# Fitting a minibinder to the helices and loops of a maleylpyruvate isomerase domain

A site built from helices and loops poses a problem of mixed chemistry: a binder must cover nonpolar side chains without stranding the polar groups between them. Here the target was the metal-binding domain of a mycothiol-dependent maleylpyruvate isomerase family protein from Acidimicrobiales, and the binder was a 68-residue chain with two helices and a C-terminal tail. All structures and binding outcomes below were computed, and none was measured.

Target sequence: MDPQVLNHAQQVAADVMSNVSSEQLDLPTPCDNWNVGQLIDHLVGAQHWAASGIRGSEMRDAAGASQGDFNGAFQAAAQDALDAFSEDGAMERTVNPGFGDMPATGLLGLAVTDTICHAWDLATATGQNNDLAPELSAQALVGARHTIQPAFRTEDGSLFGPEQHAPAGANNATQLAAFLGRKV

Starting binder: MKEEFTLEDFKKAKRLIYYAFDFGFKAMFGEDVDEEEKEELLEEATEFFKENRDQIAEFAKKYGSFRI

Here is the predicted structure of the unmutated complex.
Amino acid sequence: MDPQVLNHAQQVAADVMSNVSSEQLDLPTPCDNWNVGQLIDHLVGAQHWAASGIRGSEMRDAAGASQGDFNGAFQAAAQDALDAFSEDGAMERTVNPGFGDMPATGLLGLAVTDTICHAWDLATATGQNNDLAPELSAQALVGARHTIQPAFRTEDGSLFGPEQHAPAGANNATQLAAFLGRKV
Amino acid sequence: MKEEFTLEDFKKAKRLIYYAFDFGFKAMFGEDVDEEEKEELLEEATEFFKENRDQIAEFAKKYGSFRI
Repeated sequence: MDPQVLNHAQQVAADVMSNVSSEQLDLPTPCDNWNVGQLIDHLVGAQHWAASGIRGSEMRDAAGASQGDFNGAFQAAAQDALDAFSEDGAMERTVNPGFGDMPATGLLGLAVTDTICHAWDLATATGQNNDLAPELSAQALVGARHTIQPAFRTEDGSLFGPEQHAPAGANNATQLAAFLGRKV
Repeated sequence: MKEEFTLEDFKKAKRLIYYAFDFGFKAMFGEDVDEEEKEELLEEATEFFKENRDQIAEFAKKYGSFRI
């Protein structure tokens, strides 16, 4: 398993984030519970969470990242997570991110999927091109189909929302978002 | 008397989902997957979520969703 797949997802997210202005922070996103600022806070926090999980260390705080230099905050958090997953032997670990033992590769898979899907949410919310990383998005959709079971879905989206169907000809990132319960 | 759904039960729900991401990540790259282990995990997760879906959803609202 190569942690460079996380770096790819992070670069996609960073590029999208670099085109967000502070005036857009209050815009709604495809995540009903988050505006753009809250989504950015999550993107930064998720990188810190992943790093802490792989290392067994305390999580760095990402609260309010969107209220400052959020591009710098994301780049720093992304680099820290990538460094953590790139440590010798990291991919062979059994880790406990606070809810029991799991393989390090499972944590990496979660981090990659979270990052690419929320990059799509951010691009969509801010009116950017959301045809993000077509090959990686197609791969992430394959992975998501193996992971997400019907039992994990709720009609109100309090867990995973109902599967949505992307229009014919939709780009791969939009197909992934629809599979993960986004209205497209 | 019916057992109450606890924070430890919610953590189990998180663990089952996040463990499933290991099989998903292997599938992303065509890596070998122990299909028996995968089937056992997904069956356990499916049964646990079917039994506790409303409580898992309530805890996700209180303690943060684990959905992507």

Each design was made from, and compared with, the incumbent, the best design up to that point. Changes are always to the binder, and the residues they touched are the target's.

## The two helices and the tail

The first design combined Ala20→Lys in helix 1 with Ile56→Met in helix 2. Ala20's backbone had hydrogen-bonded to Thr147, and Ile56 had rested on Leu159. Predicted affinity decreased. Lysine kept the bond and added contact with Thr147 and Phe152, while methionine stayed on Leu159. However, the binder's Tyr18 lost Trp49 and Met102, suggesting that a longer side chain had shifted the fit.

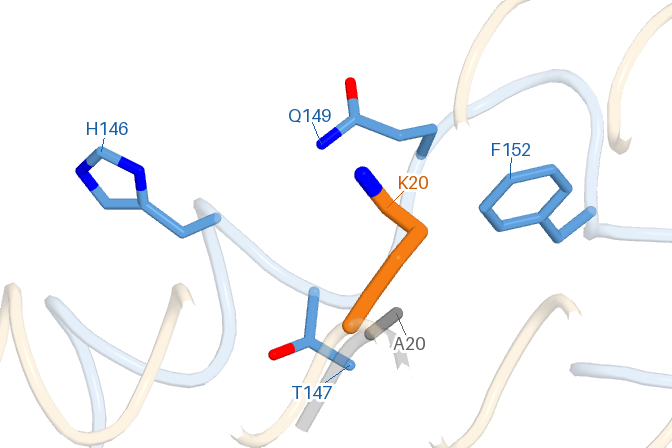
Ala20→Lys near Thr147 and Phe152, with the old side chain gray, the new one orange and target residues blue. Each close-up shows one of several predicted models, with close polar atoms joined by dashes; the discussion ignores those that don't recur across predictions.

Arg53→Leu and Arg67→Ile replaced two charged residues. Arg53 in helix 2 had touched Thr154 and bonded to Ala151's backbone; Arg67 in the tail had bonded to Asn33 and Gly157's backbone. The ranking hardly moved, and the incumbent stayed. Leucine kept Thr154 and isoleucine met Asp114, so the lost hydrogen bonds appeared dispensable.

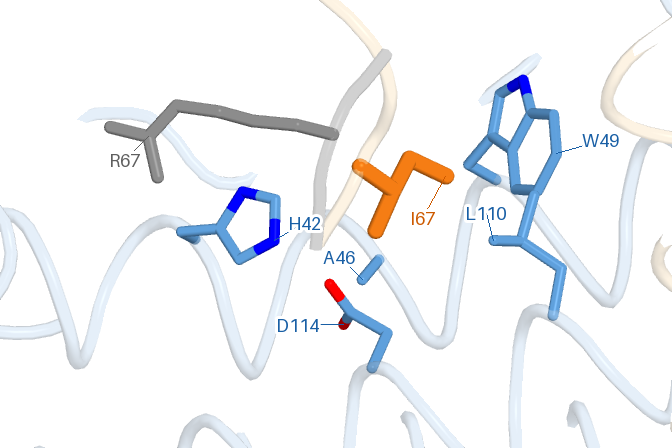
Arg67→Ile near the target's Trp49, Leu110 and Asp114, with the old binder overlaid on the new pose.

Phe21→Val came with Ala57→Leu. Phe21 in helix 1 had lain against Leu110, Thr113 and Thr147, whereas Ala57 in helix 2 only grazed Ser158 and Leu159. By the model, this design was far less likely to bind. It could not be placed reliably, so a cavity left by the ring and crowding by leucine both remained possible explanations.

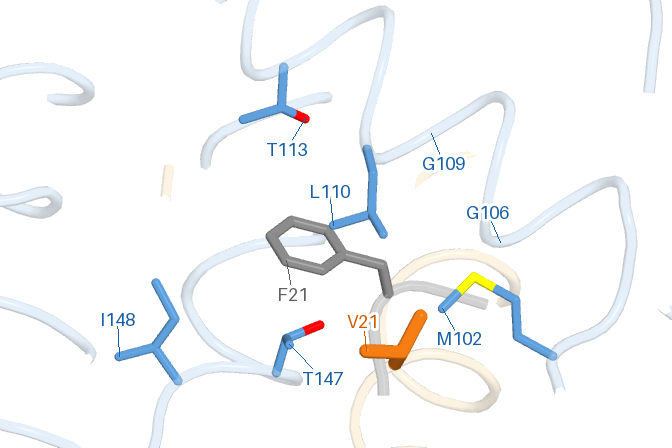
Phe21→Val with the target's Leu110, Thr113 and Thr147.

Arg67→Val, made alone, again removed the bonds to Asn33 and Gly157. It scored level with the incumbent and was not kept. Valine settled against Leu159 and Phe160, perhaps replacing polar contacts with nonpolar ones of similar worth.

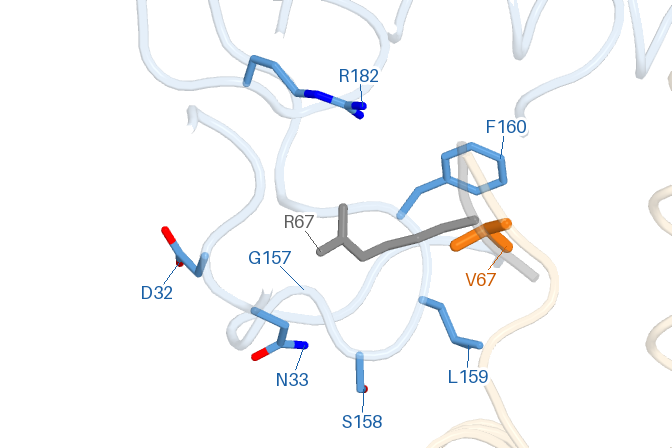
Arg67→Val near the target's Asn33, Gly157, Leu159 and Phe160.

## Helix 1 and the loop after it

Ala20→Val was paired with Lys26→Glu, at helix 1 positions that had contacted Thr147 and Met1, respectively. The pair was computed to be unfavorable. Valine touched Thr147 without the backbone bond, and glutamate found no lasting partner. Either loss could have mattered, as could valine's branched shape, which suits helices poorly.

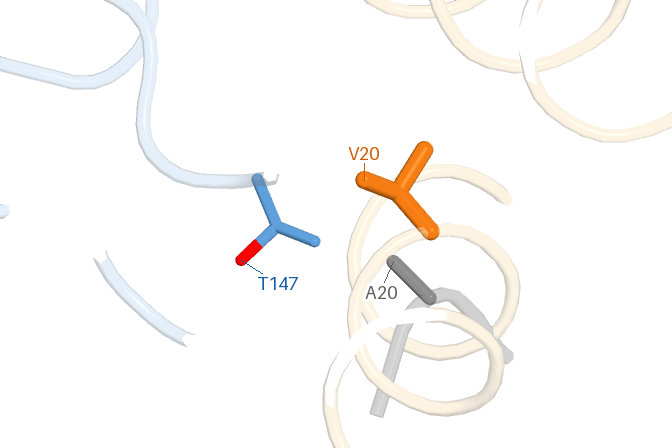
Ala20→Val beside the target's Thr147.

Glu31→Phe changed a loop residue that had touched Met1. Predicted affinity was essentially unchanged, and glutamate stayed. The ring also reached only Met1, which probably offered too little surface to reward it.

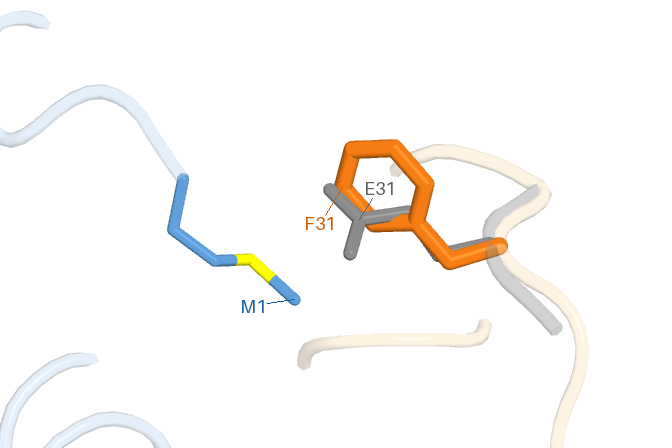
Glu31→Phe beside the target's Met1.

Lys11→Phe and Phe21→Trp both lay in helix 1, where Lys11 had leaned on Phe99, and Phe21 on Leu110, Thr113 and Thr147. This design ranked higher and became the incumbent. Phe11 offered Phe99 an aromatic partner, while Trp21 kept the old contacts and extended to Ala144 and Ile148. Both plausibly buried more nonpolar surface, but their contributions were not separated.

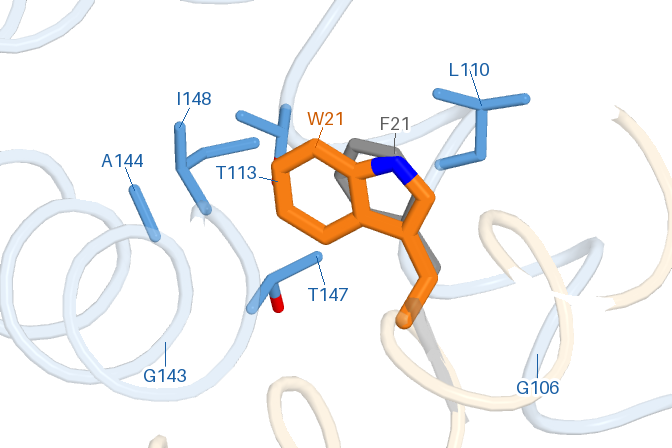
Phe21→Trp among the target's Leu110, Thr113, Ala144, Thr147 and Ile148.

Ala20→Tyr enlarged the residue resting on Thr147. It scored below the incumbent. Tyrosine bonded to Thr147 through its backbone and reached Gln149 and Phe152, but the binder's Trp21 lost Ala144 and its Ala57 lost Leu159. As may have happened with lysine and valine, extra bulk here seemed to disturb contacts elsewhere.

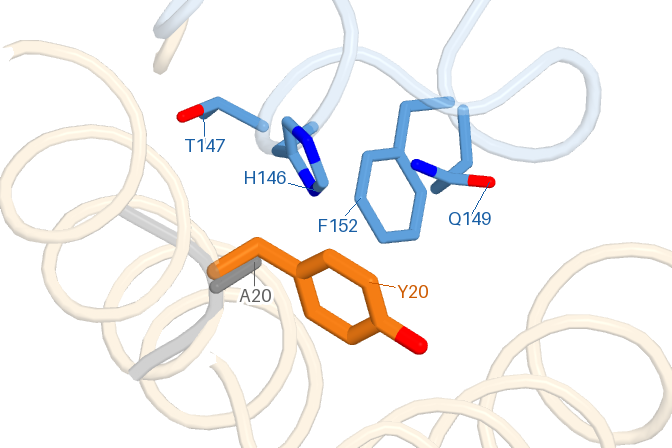
Ala20→Tyr near the target's Thr147, Gln149 and Phe152.

Trp21→Phe was tried with Ala27→Thr. The tryptophan had spanned Leu110 to Ile148, and Ala27, later in helix 1, had touched His146. The result was a near tie, leaving the incumbent in place. Phenylalanine retained all of tryptophan's partners but Ala144, and threonine stayed on His146. Either ring seemed adequate at 21, unless threonine masked a loss.

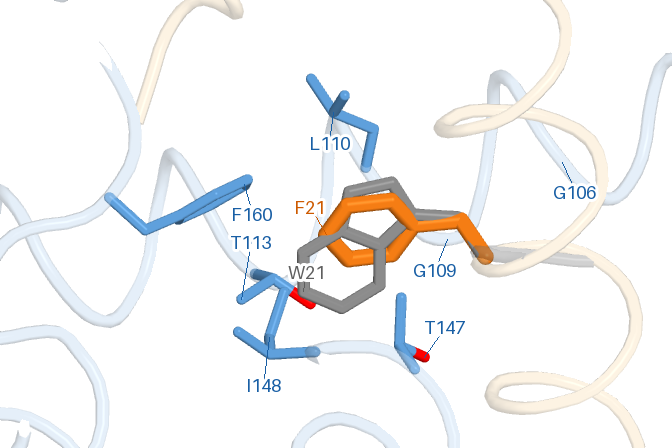
Trp21→Phe among the target's Leu110, Thr113, Thr147 and Ile148.

## The tail and its helical partners

Ala45→Ser in helix 2 accompanied Arg67→Leu. Ala45 had touched Phe152; in this incumbent, Arg67 formed a salt bridge with Asp32, bonded to Gly157 and lay along Leu159 and Phe160. The design ranked lower. Serine remained on Phe152, while Leu67 moved to Trp49 and His118. Since other nonpolar residues had been tolerated at 67, a hydroxyl against the aromatic ring was a plausible cost, though the tail's shift could also have contributed.

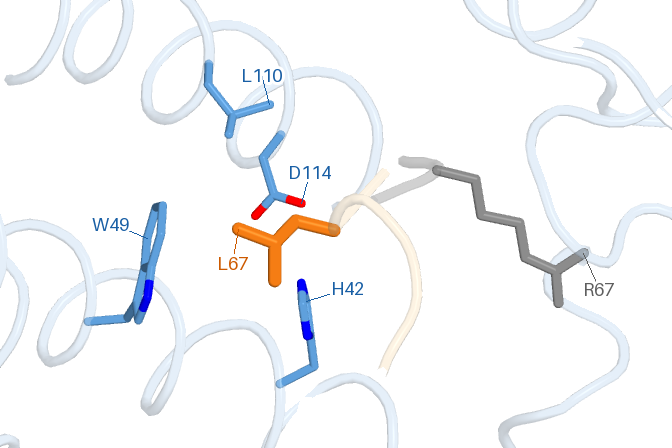
Arg67→Leu near the target's Trp49, Leu110 and Asp114, with the old binder overlaid on the new pose.

Phe11→Val and Ile68→Ser shrank the partner of Phe99 and the terminal residue, which had nestled among Leu110, Thr113, Asp114, Cys117 and His118, its backbone bonded to Arg182. Predicted affinity fell. Valine still touched Phe99, but the binder's Arg15 no longer did. Serine hydrogen-bonded to Asp114 and kept His118, giving up the rest. Reduced nonpolar burial at either position could explain the decline.

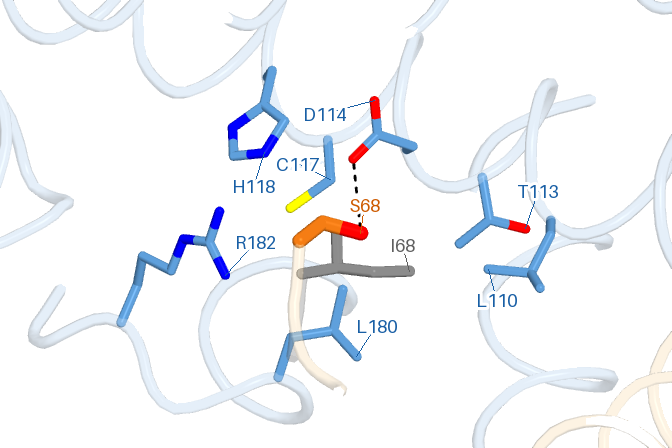
Ile68→Ser among the target's Leu110, Asp114, Cys117, His118 and Arg182.

Thr46→Leu and Phe66→Glu altered a helix 2 contact with Ala151 and a tail contact with Leu159 and Phe160. The design scored far below the incumbent. Leucine shifted to Gln149, glutamate held no stable contact, and the binder's Phe49 lost Leu159. A charge probably could not replace the ring on this greasy patch, although leucine may have shared the blame.

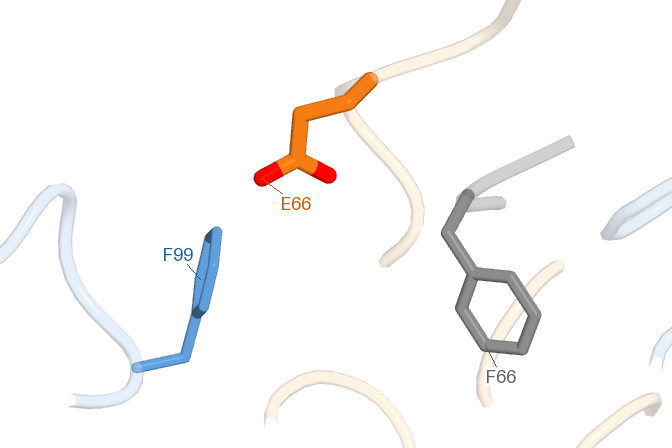
Phe66→Glu with the target's Phe99, the old binder overlaid on the new pose.

## The C-terminal half of helix 1

Ala27→Ile enlarged the side chain facing His146. The change was computed to be favorable and was carried forward. His146 remained its only partner, so the contacts did not explain the gain; isoleucine may simply have covered the ring more fully.

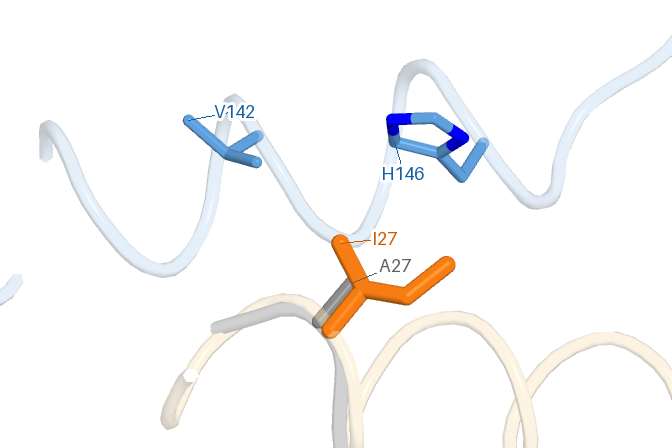
Ala27→Ile near the target's Val142 and His146.

Asp22→Leu was combined with Phe66→Gln in the tail. Asp22 had touched Pro103 and hydrogen-bonded to Thr105 and Gly106's backbone, while Phe66 covered Leu159 and Phe160. The model made this design less likely to bind. Leucine kept only Pro103, and glutamine moved to Trp34. Both changes plausibly mismatched their surroundings, one removing a hydrogen-bond acceptor and the other a nonpolar cover.

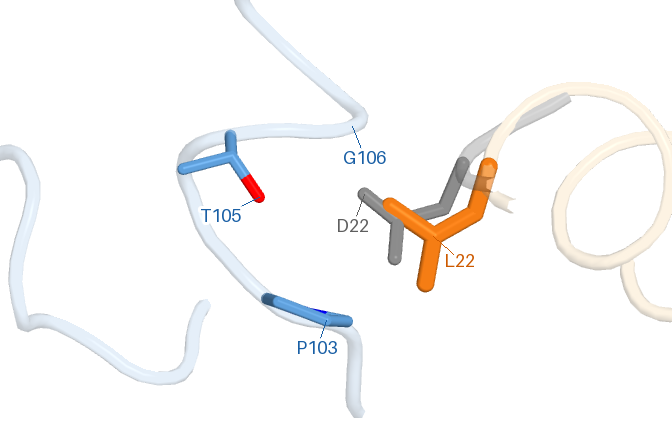
Asp22→Leu near the target's Pro103, Thr105 and Gly106.

Phe25→Leu and Phe29→Met replaced rings that had lain, respectively, against Gly106, Gly109, Leu110 and Thr113, and against Met1 and Val5. Predicted affinity increased, and the design became the incumbent. Leu25 contacted Met1, Thr105, Leu108 and Gly109, while Met29 kept its predecessor's partners. The binder's Trp21 gained Gly106, though its Asp22 lost that residue. The slimmer side chains may together have let the helix seat more comfortably.

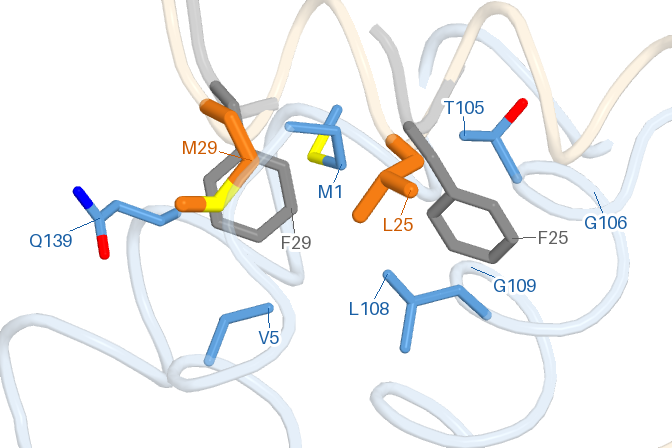
Phe25→Leu and Phe29→Met near the target's Met1, Val5, Thr105, Leu108 and Gly109.

Leu25→Pro came with Ala57→Lys in helix 2. Leu25 had bridged Met1, Thr105, Leu108 and Gly109, and Ala57 had touched Leu159. The design ranked far lower. Proline retained only Met1 and Gly109, while lysine reached Thr154 as well as Leu159. Lacking a backbone NH, proline probably distorted helix 1, but a cost from lysine could not be excluded.

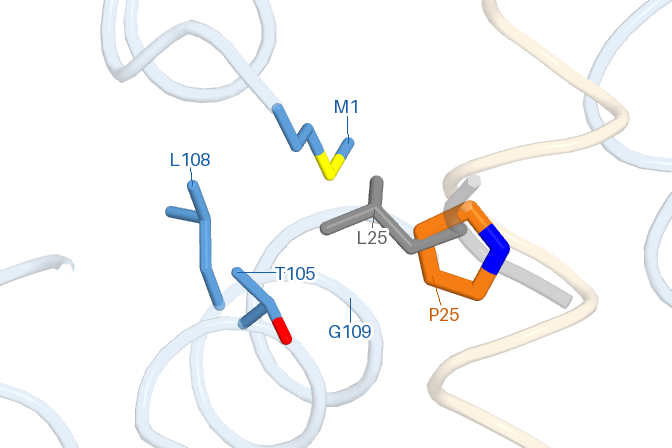
Leu25→Pro near the target's Met1, Thr105, Leu108 and Gly109.

## What the site asks of a binder

The best design carried Lys11→Phe, Phe21→Trp, Phe25→Leu, Ala27→Ile and Phe29→Met. It ranked far above the starting binder, with a confidently predicted interface.

Final binder: MKEEFTLEDFFKAKRLIYYAWDFGLKIMMGEDVDEEEKEELLEEATEFFKENRDQIAEFAKKYGSFRI

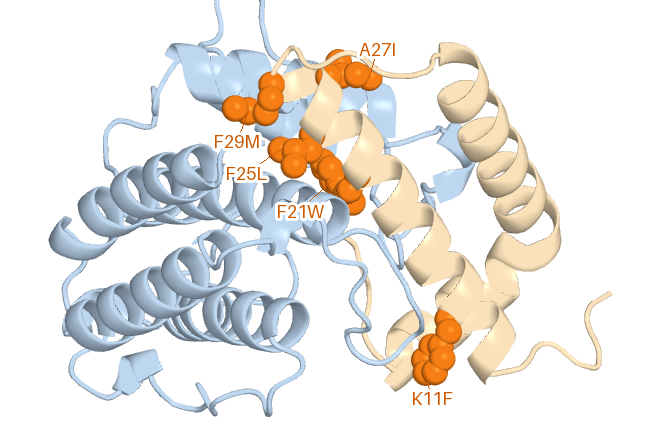
The final complex, with the target pale blue, the binder pale orange and side chains that differ from the start as orange spheres.

The predictions favored a largely nonpolar face on helix 1: aromatic rings at binder position 11, against the target's Phe99, and at 21, against Leu110 and Thr113; isoleucine at 27, against His146; and leucine and methionine at 25 and 29, near the target's N-terminus. They also favored keeping Ala20 small, Asp22 bonded to Thr105, and the tail's Phe66 and Ile68 hydrophobic. The binder's Tyr18 and Phe49 made broad contacts but were never varied, while positions 31, 53 and 67 tolerated nonpolar replacements.

The changes to avoid, by the model, were bulk at 20, a small residue at 21, proline at 25 and polar side chains at 45, 66 or 68. Of these, only bulk at 20 was tested alone, and the rest are inferences from paired changes.